The target is an ABM domain-containing protein from an unclassified Cellvibrio, and the sequence shown may be just one domain of it. Its binding site combines a helical surface with neighbouring strands and a loop near the C-terminus. The binder is a 115-residue nanobody (VHH). All structures and changes in binding described here come from computation, not laboratory measurement.

Target sequence: MAITRINNFEAKVGSEQKLYEFLQSVISVVKNCPGCIGCQLLRSTENSANLVIVEQWDSIEAHRNAASAIPPEQLKAAYDFFATPPSGSYYTE

Starting nanobody: QVQLQESGGGLVQAGGSLRLSCAVSGIDIRMAFLYWYRQAPGKQRELVAIIEILGDEIYADSAKGRFTISRDNTKNTVYLQMDNLKPEDTAVYYCNAWYPGRDYWGQGTQVTVSS

Predicted structure:
């Protein structure tokens, strides 16, 4: 049964486009990870600082195994774009 | 004024379990990258586990399936649950937090696994 992962992000004022571009690069890597069915980056129509990545995975374990595909140093390079701690949760139908 | 204080180490028989704690003050762990490292006598310090700001967990091969990193954001505390311990796990375990511009280290807690 497929699992949906929804990740929420908030950009600092002035970093909205930089965060968007960084997250596009994340999606490019994630979609090639074992067990990834698909993923999509979304912008909020009400607040351009709010972004969401919606991912579909074969299993929670597949998503967990993919964590190393984005090295911590790469995520640290984008650190200054985040206004608040990003978060994520798993969903199923 | 950032401080990391490890606890929970000790002597344990092979096959046993320990839970290490790292109490963090001075920074919000939700905005930090949090690490456990270990260093055995005569060996280089090695990574054990990471919990990054998204909450995703990354494990060294030696830890996978046996160790679990976690955090309690209300207590500003990081944990390492260590199960099925082996003599090879004997080391000083260090908590580390990366918070922009600096790494912060605890003093370490000794874990000794007897055969």
């Amino acid at each position: 049964m497929a699992i949906t992962r929804i990740n929420n992000f908030e950009a600092k004022v002035g970093s909205e486009q930089k965060l968007y571009e960084f997250l596009q690069s994340v999606i490019s890597v994630v979609k090639n990870c074992p067990g990834c069915i698909g993923c999509q980056l979304l912008r909020s129509t009400e607040n351009s600082a709010n972004l969401v990545i919606v991912e579909q995975w074969d299993s929670i374990e597949a998503h967990r195994n993919a964590a190393s595909a984005i090295p911590p140093e790469q995520l640290k390079a984008a650190y200054d774009f985040f206004a608040t701690p990003p978060s994520g949760s798993y969903y199923t139908e | 004024q950032v401080q990391l204080q490890e606890s929970g180490g000790g002597l344990v028989q092979a096959g046993g379990s320990l839970r290490l704690s790292c109490a963090v003050s001075g920074i919000d762990i939700r905005m930090a990258f949090l690490y456990w490292y270990r260093q055995a006598p005569g060996k280089q310090r090695e990574l054990v586990a990471i919990i990054e700001i998204l909450g995703d967990e990354i494990y060294a091969d030696s830890a996978k399936g046996r160790f679990t990193i976690s955090r309690d954001n209300t207590k500003n505390t990081v944990y390492l649950q260590m199960d099925n311990l082996k003599p090879e796990d004997t080391a000083v375990y260090y908590c580390n937090a990366w918070y922009p511009g600096r790494d912060y280290w605890g003093q370490g807690t000794q874990v000794t696994v007897s055969s």

Numbering runs sequentially along each chain and follows no antibody scheme. In the starting model, the nanobody's CDR1 meets target P72, L75, K76 and Y79 on the helical surface, and T84 and P85 in the loop. CDR2 extends from the target's helices to its strand residues R5 and F9, while CDR3 rests against K76 and Y79. Every substitution is in the nanobody, and each variant is built from and compared with the current lead, initially the starting design.

## Variant 1: L54→W and W98→L

With L54→W in CDR2 and W98→L in CDR3, predicted affinity falls sharply. In the lead, L54 sits against target F9, L75 and P86, and W98 covers K76 and Y79. The variant cannot be placed reliably on the target. Tryptophan may crowd the first site, or leucine may underfill the second.

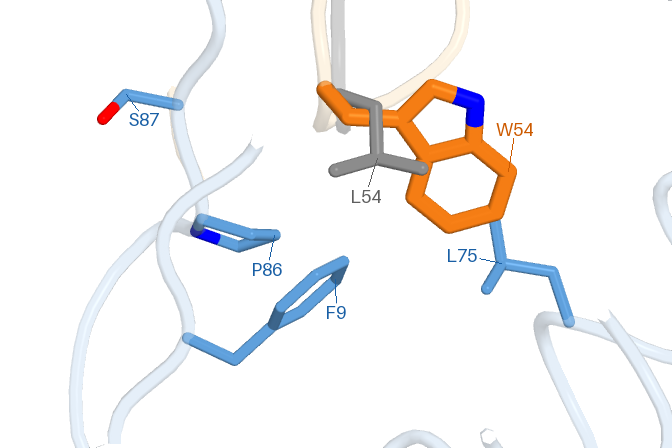
L54→W is overlaid on the lead's pose near target F9, L75, P86 and S87, with the old side chain gray, the new one orange and target residues blue. The close-ups each come from a single predicted structure, whose polar contacts are dashed; the text follows the consensus of the predictions, so the two can differ.

## Variant 2: E57→D

It would seem that E57→D leaves predicted affinity much lower. This CDR2 glutamate only grazes target R64 and A67, and aspartate keeps its charge on a shorter side chain. Yet no dependable complex emerges, which such faint contacts do not explain.

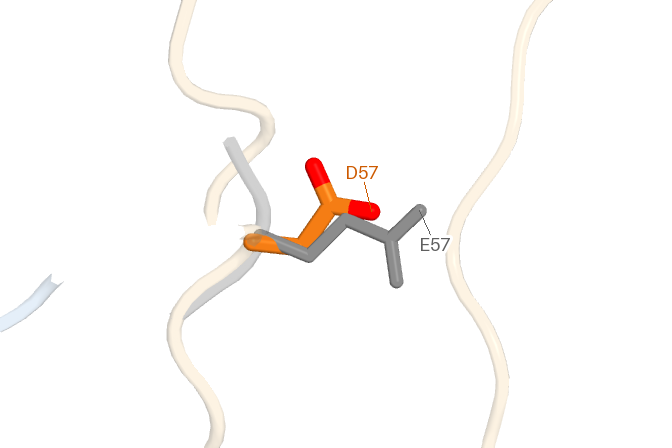
E57→D is overlaid on the lead's pose, with no target residue close enough to draw.

## Variant 3: Y35→K and L54→R

When Y35→K and L54→R are tried together, modelled binding drops steeply. Y35 in CDR1 normally hydrogen-bonds to target K76, so lysine would set like charges side by side. Arginine would bring a charge to the nonpolar F9, L75 and P86 patch. Either could account for the unresolved binding mode.

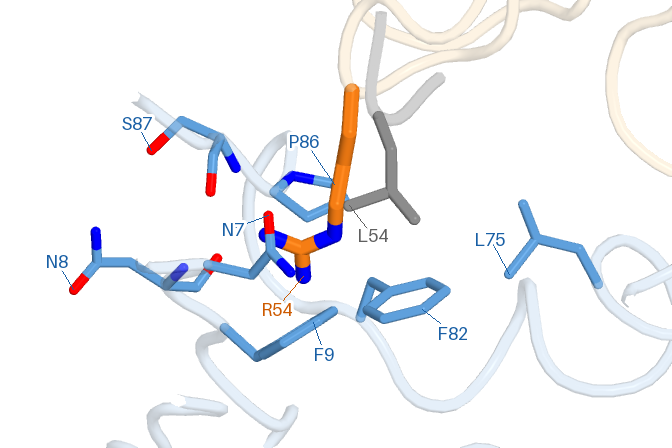
L54→R is overlaid on the lead's pose among target residues including F9, L75, F82 and P86.

## Variant 4: R30→T

Against the current lead, R30→T is predicted to lose heavily on binding. R30 in CDR1 leans on target P85, and the threonine variant has no trustworthy placement. Arginine's long side chain may supply reach that threonine lacks.

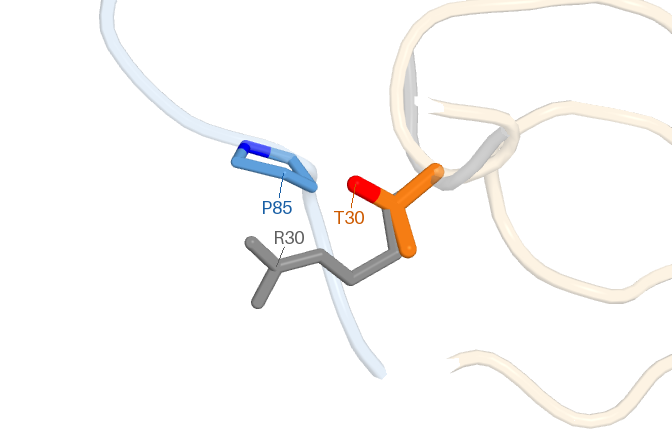
R30→T is overlaid on the lead's pose beside target P85.

## Variant 5: E52→F

After E52→F, the binder is expected to show a large loss in affinity. E52 in CDR2 contacts target L75, which might seem a natural partner for phenylalanine, but the model cannot settle on a complex. A rigid ring may be too bulky here.

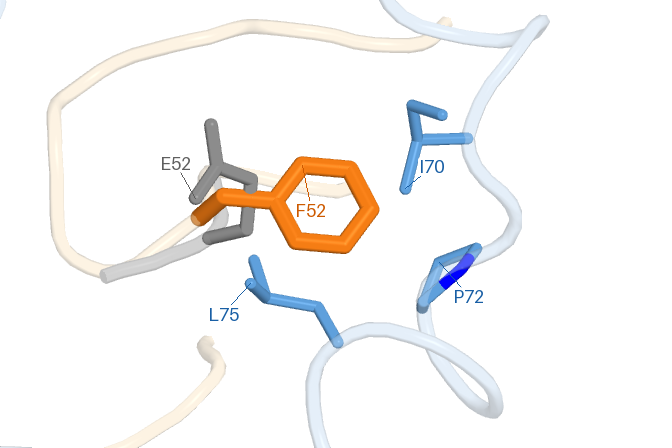
E52→F is overlaid on the lead's pose near target I70, P72 and L75.

## Variant 6: Y35→N, E52→R and W98→F

The binder is modified through Y35→N, E52→R and W98→F, and its computed affinity falls a long way. These substitutions shorten the hydrogen-bond partner of target K76, reverse the charge beside L75 and shrink the ring over K76 and Y79. The resulting placement is uncertain, and no single change can be blamed.

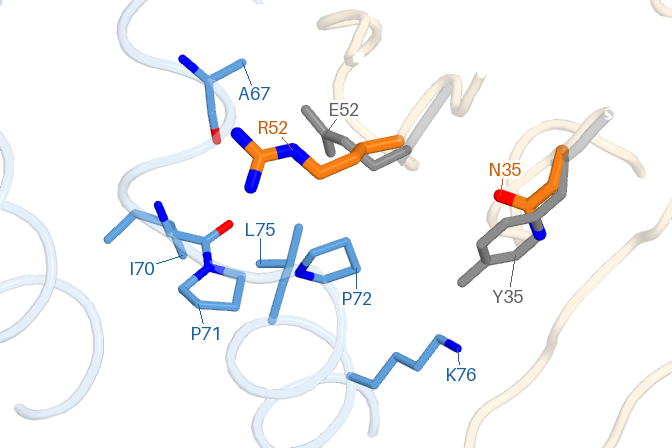
E52→R and Y35→N are overlaid on the lead's pose near target residues including P72, L75 and K76.

## Variant 7: F33→I and I50→P

Together, F33→I and I50→P appear to leave modelled affinity far lower. F33 in CDR1 spans target P72, L75 and K76, while I50 in CDR2 just brushes P72. No convincing complex remains. Isoleucine may cover less of the helix, and proline could distort the nanobody's backbone.

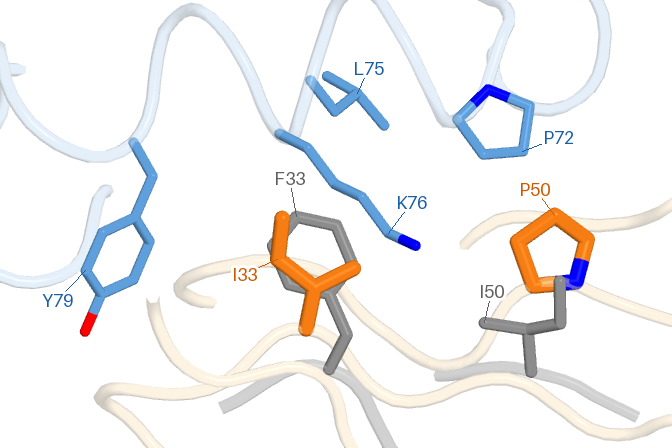
F33→I and I50→P are shown with target P72, L75, K76 and Y79.

## Variant 8: Y99→L and P100→K

With Y99→L and P100→K in CDR3, binding rises, per the model. Position 99 remains marginal to target Y79, and K100 lies against that ring as proline did. The new contacts are in CDR2, where I50 settles onto target P72 and L54 reaches S87. Replacing proline may free the loop and let the nanobody reseat, though the two substitutions are not separated. Both are carried into the new lead.

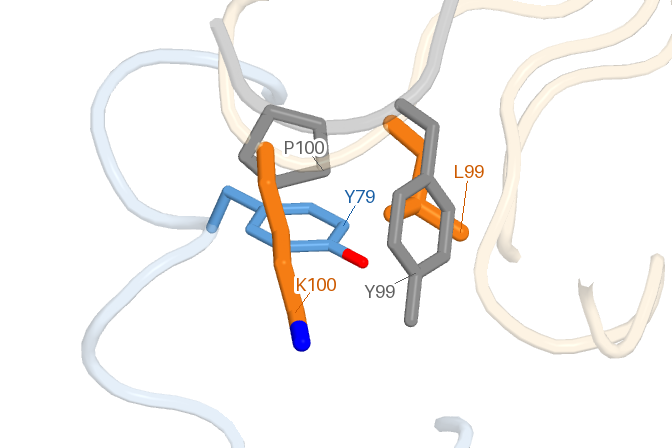
P100→K and Y99→L are shown beside target Y79.

## Variant 9: F33→W, D56→A and E57→R

Compared with the new lead, F33→W, D56→A and E57→R are predicted to lose by a wide margin. The variant enlarges the ring against target P72, L75 and K76, removes the acid that pairs with R5, and puts a positive charge near R64. Any of these might explain why its position on the target is unclear.

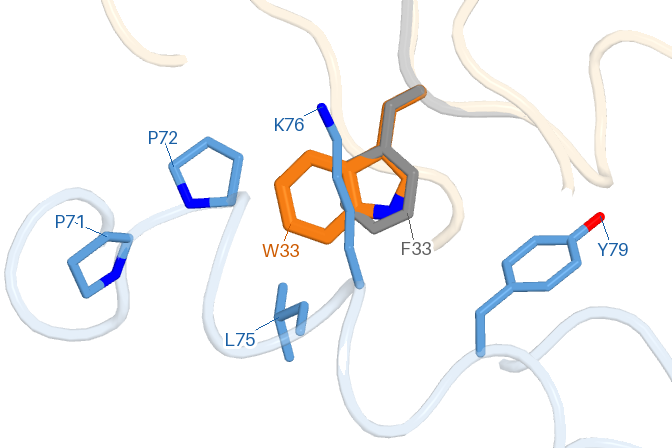
F33→W is overlaid on the lead's pose near target P71, P72, L75, K76 and Y79.

## Variant 10: R30→Q and K100→V

After R30→Q and K100→V, the binder shows a large predicted loss in affinity. The long side chains resting on target P85 and Y79, respectively, both become shorter and uncharged, and no reliable complex forms in the model. Lost reach or lost charge could be responsible, at either position.

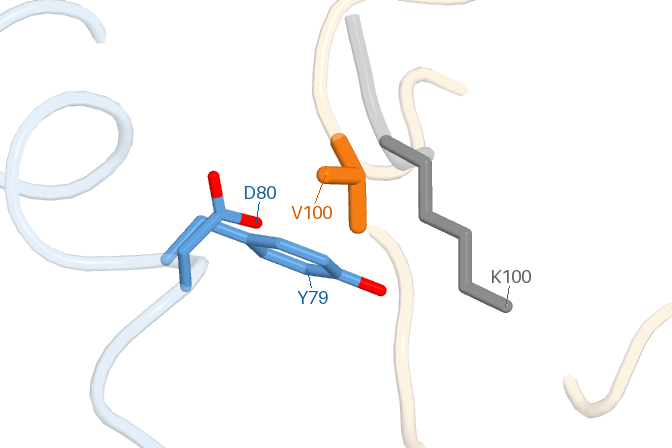
K100→V is overlaid on the lead's pose beside target Y79 and D80.

## Variant 11: E52→N

Modified through E52→N alone, the binder drops sharply in computed affinity. The side chain touching target L75 becomes shorter and neutral, and the binding mode is left undetermined. That contact offers little explanation for so large an effect.

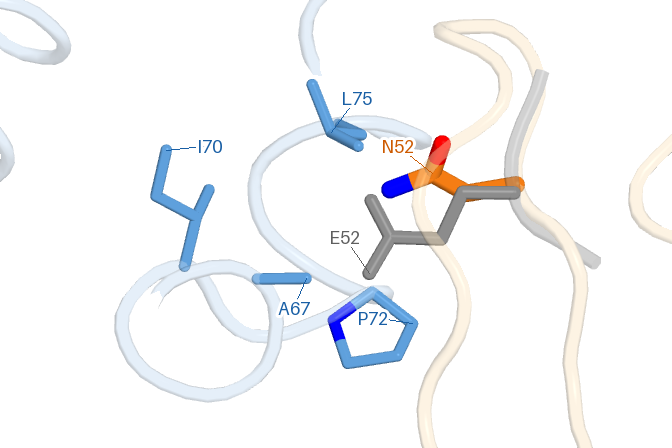
E52→N is shown with target A67, I70, P72 and L75.

## Variant 12: I53→T

It seems that I53→T leaves expected affinity much lower. I53 in CDR2 nestles among target Y79, F82 and P86, and the variant has no credible placement. Threonine is also branched but is smaller and polar, so it probably suits this hydrophobic cluster poorly.

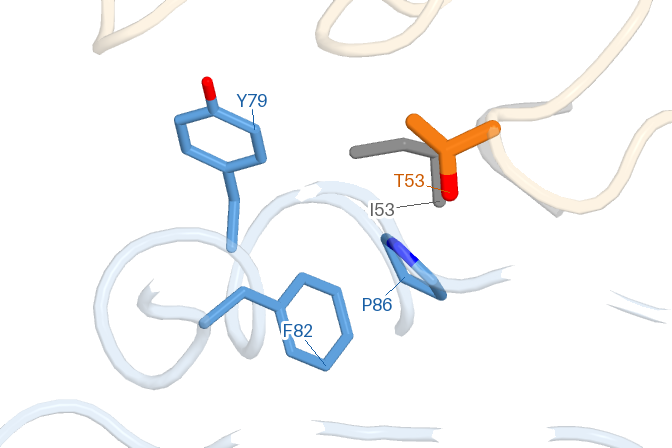
I53→T is shown with target Y79, F82 and P86.

## Variant 13: E52→N, L99→Y and G101→R

When E52→N, L99→Y and G101→R are combined, modelled binding rises. Glycine at CDR3 position 101 has no steady contact, whereas arginine forms a salt bridge with target D80 and a hydrogen bond to the K76 backbone. N52 keeps the L75 contact, and the restored Y99 still only skims Y79. Nearby, K100 gains a backbone hydrogen bond to Y79. In CDR2, L54 closes onto L75, and D56 takes over from I58 at target A67.

R101 is the most plausible source of the gain, but it is not tested alone. E52→N fares badly by itself, so its effect appears to depend on the surrounding sequence. All three substitutions pass into the new lead.

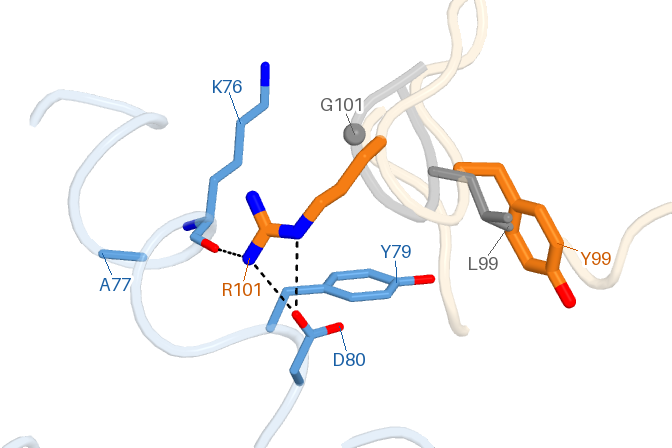
G101→R and L99→Y are shown with target K76, A77, Y79 and D80.

## Variant 14: N52→Y

Against the current lead, N52→Y loses heavily on predicted binding. Tyrosine keeps the contact with target L75, adds P72 and hydrogen-bonds to the I70 backbone. However, the nanobody's L54 loses L75 and its I58 loses P72. The ring seems to make its contacts at its neighbours' expense, consistent with the earlier phenylalanine result.

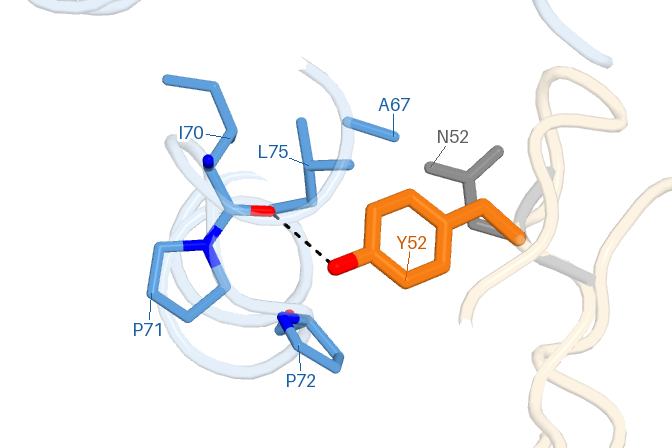
N52→Y is shown with target A67, I70, P71, P72 and L75.

## Variant 15: Y35→W

After Y35→W, the binder is expected to show a steep loss in affinity. Tryptophan touches target K76 but no longer hydrogen-bonds to it. R101 also loses its bond to the K76 backbone, and I58 leaves P72, suggesting that the larger ring disturbs the fit along the helix.

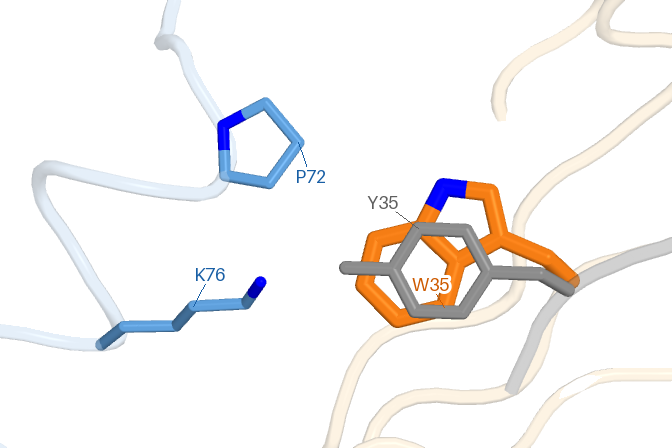
Y35→W is shown with target P72 and K76.

## Variant 16: F33→L

With the binder modified through F33→L, predicted affinity falls substantially. Leucine holds target L75 and K76 but misses P72. M31 shifts from target Y79 toward F82 and T84, and L54 loses L75 and S87, although I58 regains A67. Phenylalanine's flat ring probably sets the seating of both CDR1 and CDR2.

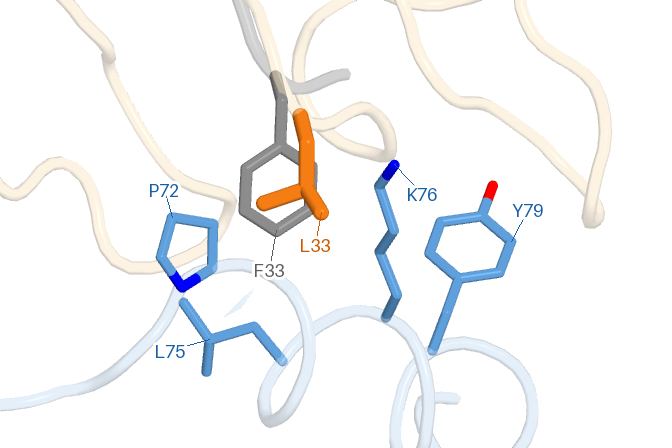
F33→L is shown with target P72, L75, K76 and Y79.

## Variant 17: Y35→Q

It would seem that Y35→Q leaves computed affinity about where it was. Glutamine hardly reaches target K76. The D56 salt bridge to R5, the K100 backbone bond to Y79 and the L54 contact with S87 also disappear, while R101 gains a hydrogen bond to the A77 backbone. The tie suggests that Y35's hydrogen bond is dispensable and that tryptophan's problem is more likely bulk. The lead keeps Y35.

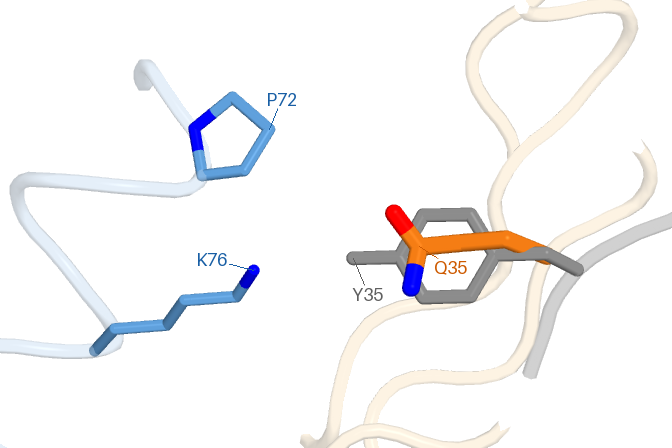
Y35→Q is shown with target P72 and K76.

## Variant 18: L54→I

When L54→I is tried, binding rises, per the model. Isoleucine retains target F9, L75 and P86 but gives up the S87 contact and a backbone hydrogen bond to R5 that leucine makes in the lead. The contact with target A67 returns from D56 to I58. These changes do not clearly explain the gain, though earlier branching may fit the nonpolar patch better or steady CDR2. I54 is carried forward.

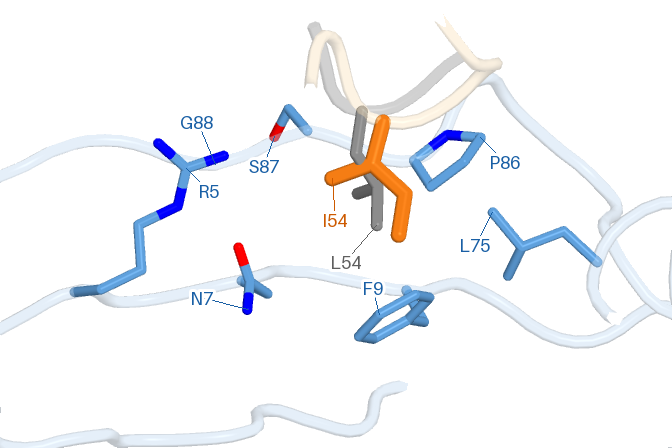
L54→I is shown among target residues including R5, F9, L75, P86 and S87.

## Variant 19: M31→Q, F33→Y and R101→A

Against the current lead, M31→Q, F33→Y and R101→A are predicted to lose badly. M31 in CDR1 lies against target Y79 and P85, with a backbone hydrogen bond to Y79. The variant makes this side chain more polar, adds a hydroxyl to the ring facing P72, L75 and K76, and removes the arginine that engages D80. Its placement is unreliable, and the three effects cannot be told apart.

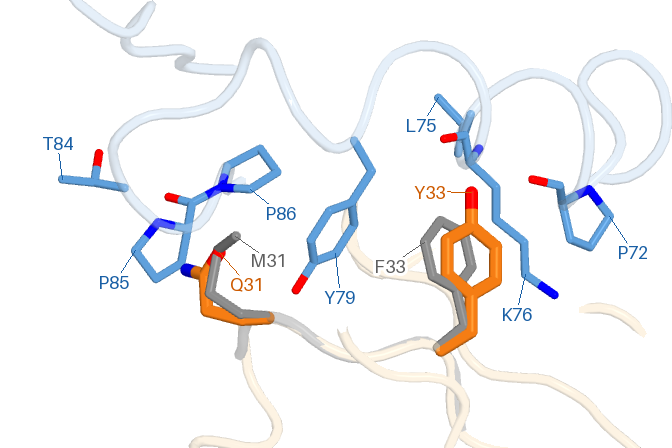
F33→Y and M31→Q are overlaid on the lead's pose near target residues including P72, L75, Y79 and P85.

## The final design

The best design overall is variant 18, which differs from the start by E52→N, L54→I, P100→K and G101→R. Its interface is modelled with confidence, and its predicted binding is far better than the starting nanobody's.

Final nanobody: QVQLQESGGGLVQAGGSLRLSCAVSGIDIRMAFLYWYRQAPGKQRELVAIINIIGDEIYADSAKGRFTISRDNTKNTVYLQMDNLKPEDTAVYYCNAWYKRRDYWGQGTQVTVSS

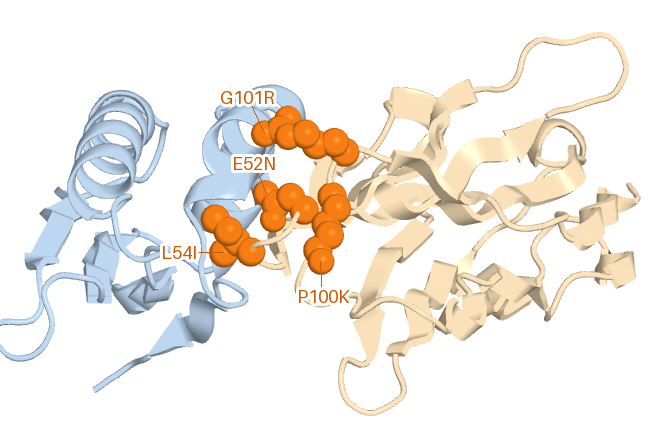
The final complex shows the target in pale blue and the binder in pale orange, with side chains that differ from the start as orange spheres.

## What the target wants

The predictions favour a close hydrophobic fit across target P72, L75, Y79, F82, P86 and F9. On the nanobody, that means phenylalanine at 33 and branched nonpolar side chains at 53 and 54, with isoleucine preferred over leucine at 54. M31, I50, I58 and W98 complete the contact surface, although none is tested alone.

Around this core, the favoured design has K100 against target Y79 and R101 paired with D80, both introduced alongside other changes. D56 pairs with target R5, though one variant ties without that bridge. The predictions also support keeping R30 against target P85 and, for unclear reasons, E57. Position 35 accepts tyrosine or glutamine, while asparagine at 52 succeeds only in company with Y99 and R101.

The changes to avoid, on these predictions, are aromatic rings at 52, tryptophan at 35, leucine at 33 and a smaller polar residue at 53. A new contact appears to be worth little if it displaces the neighbours that hold the target's helix.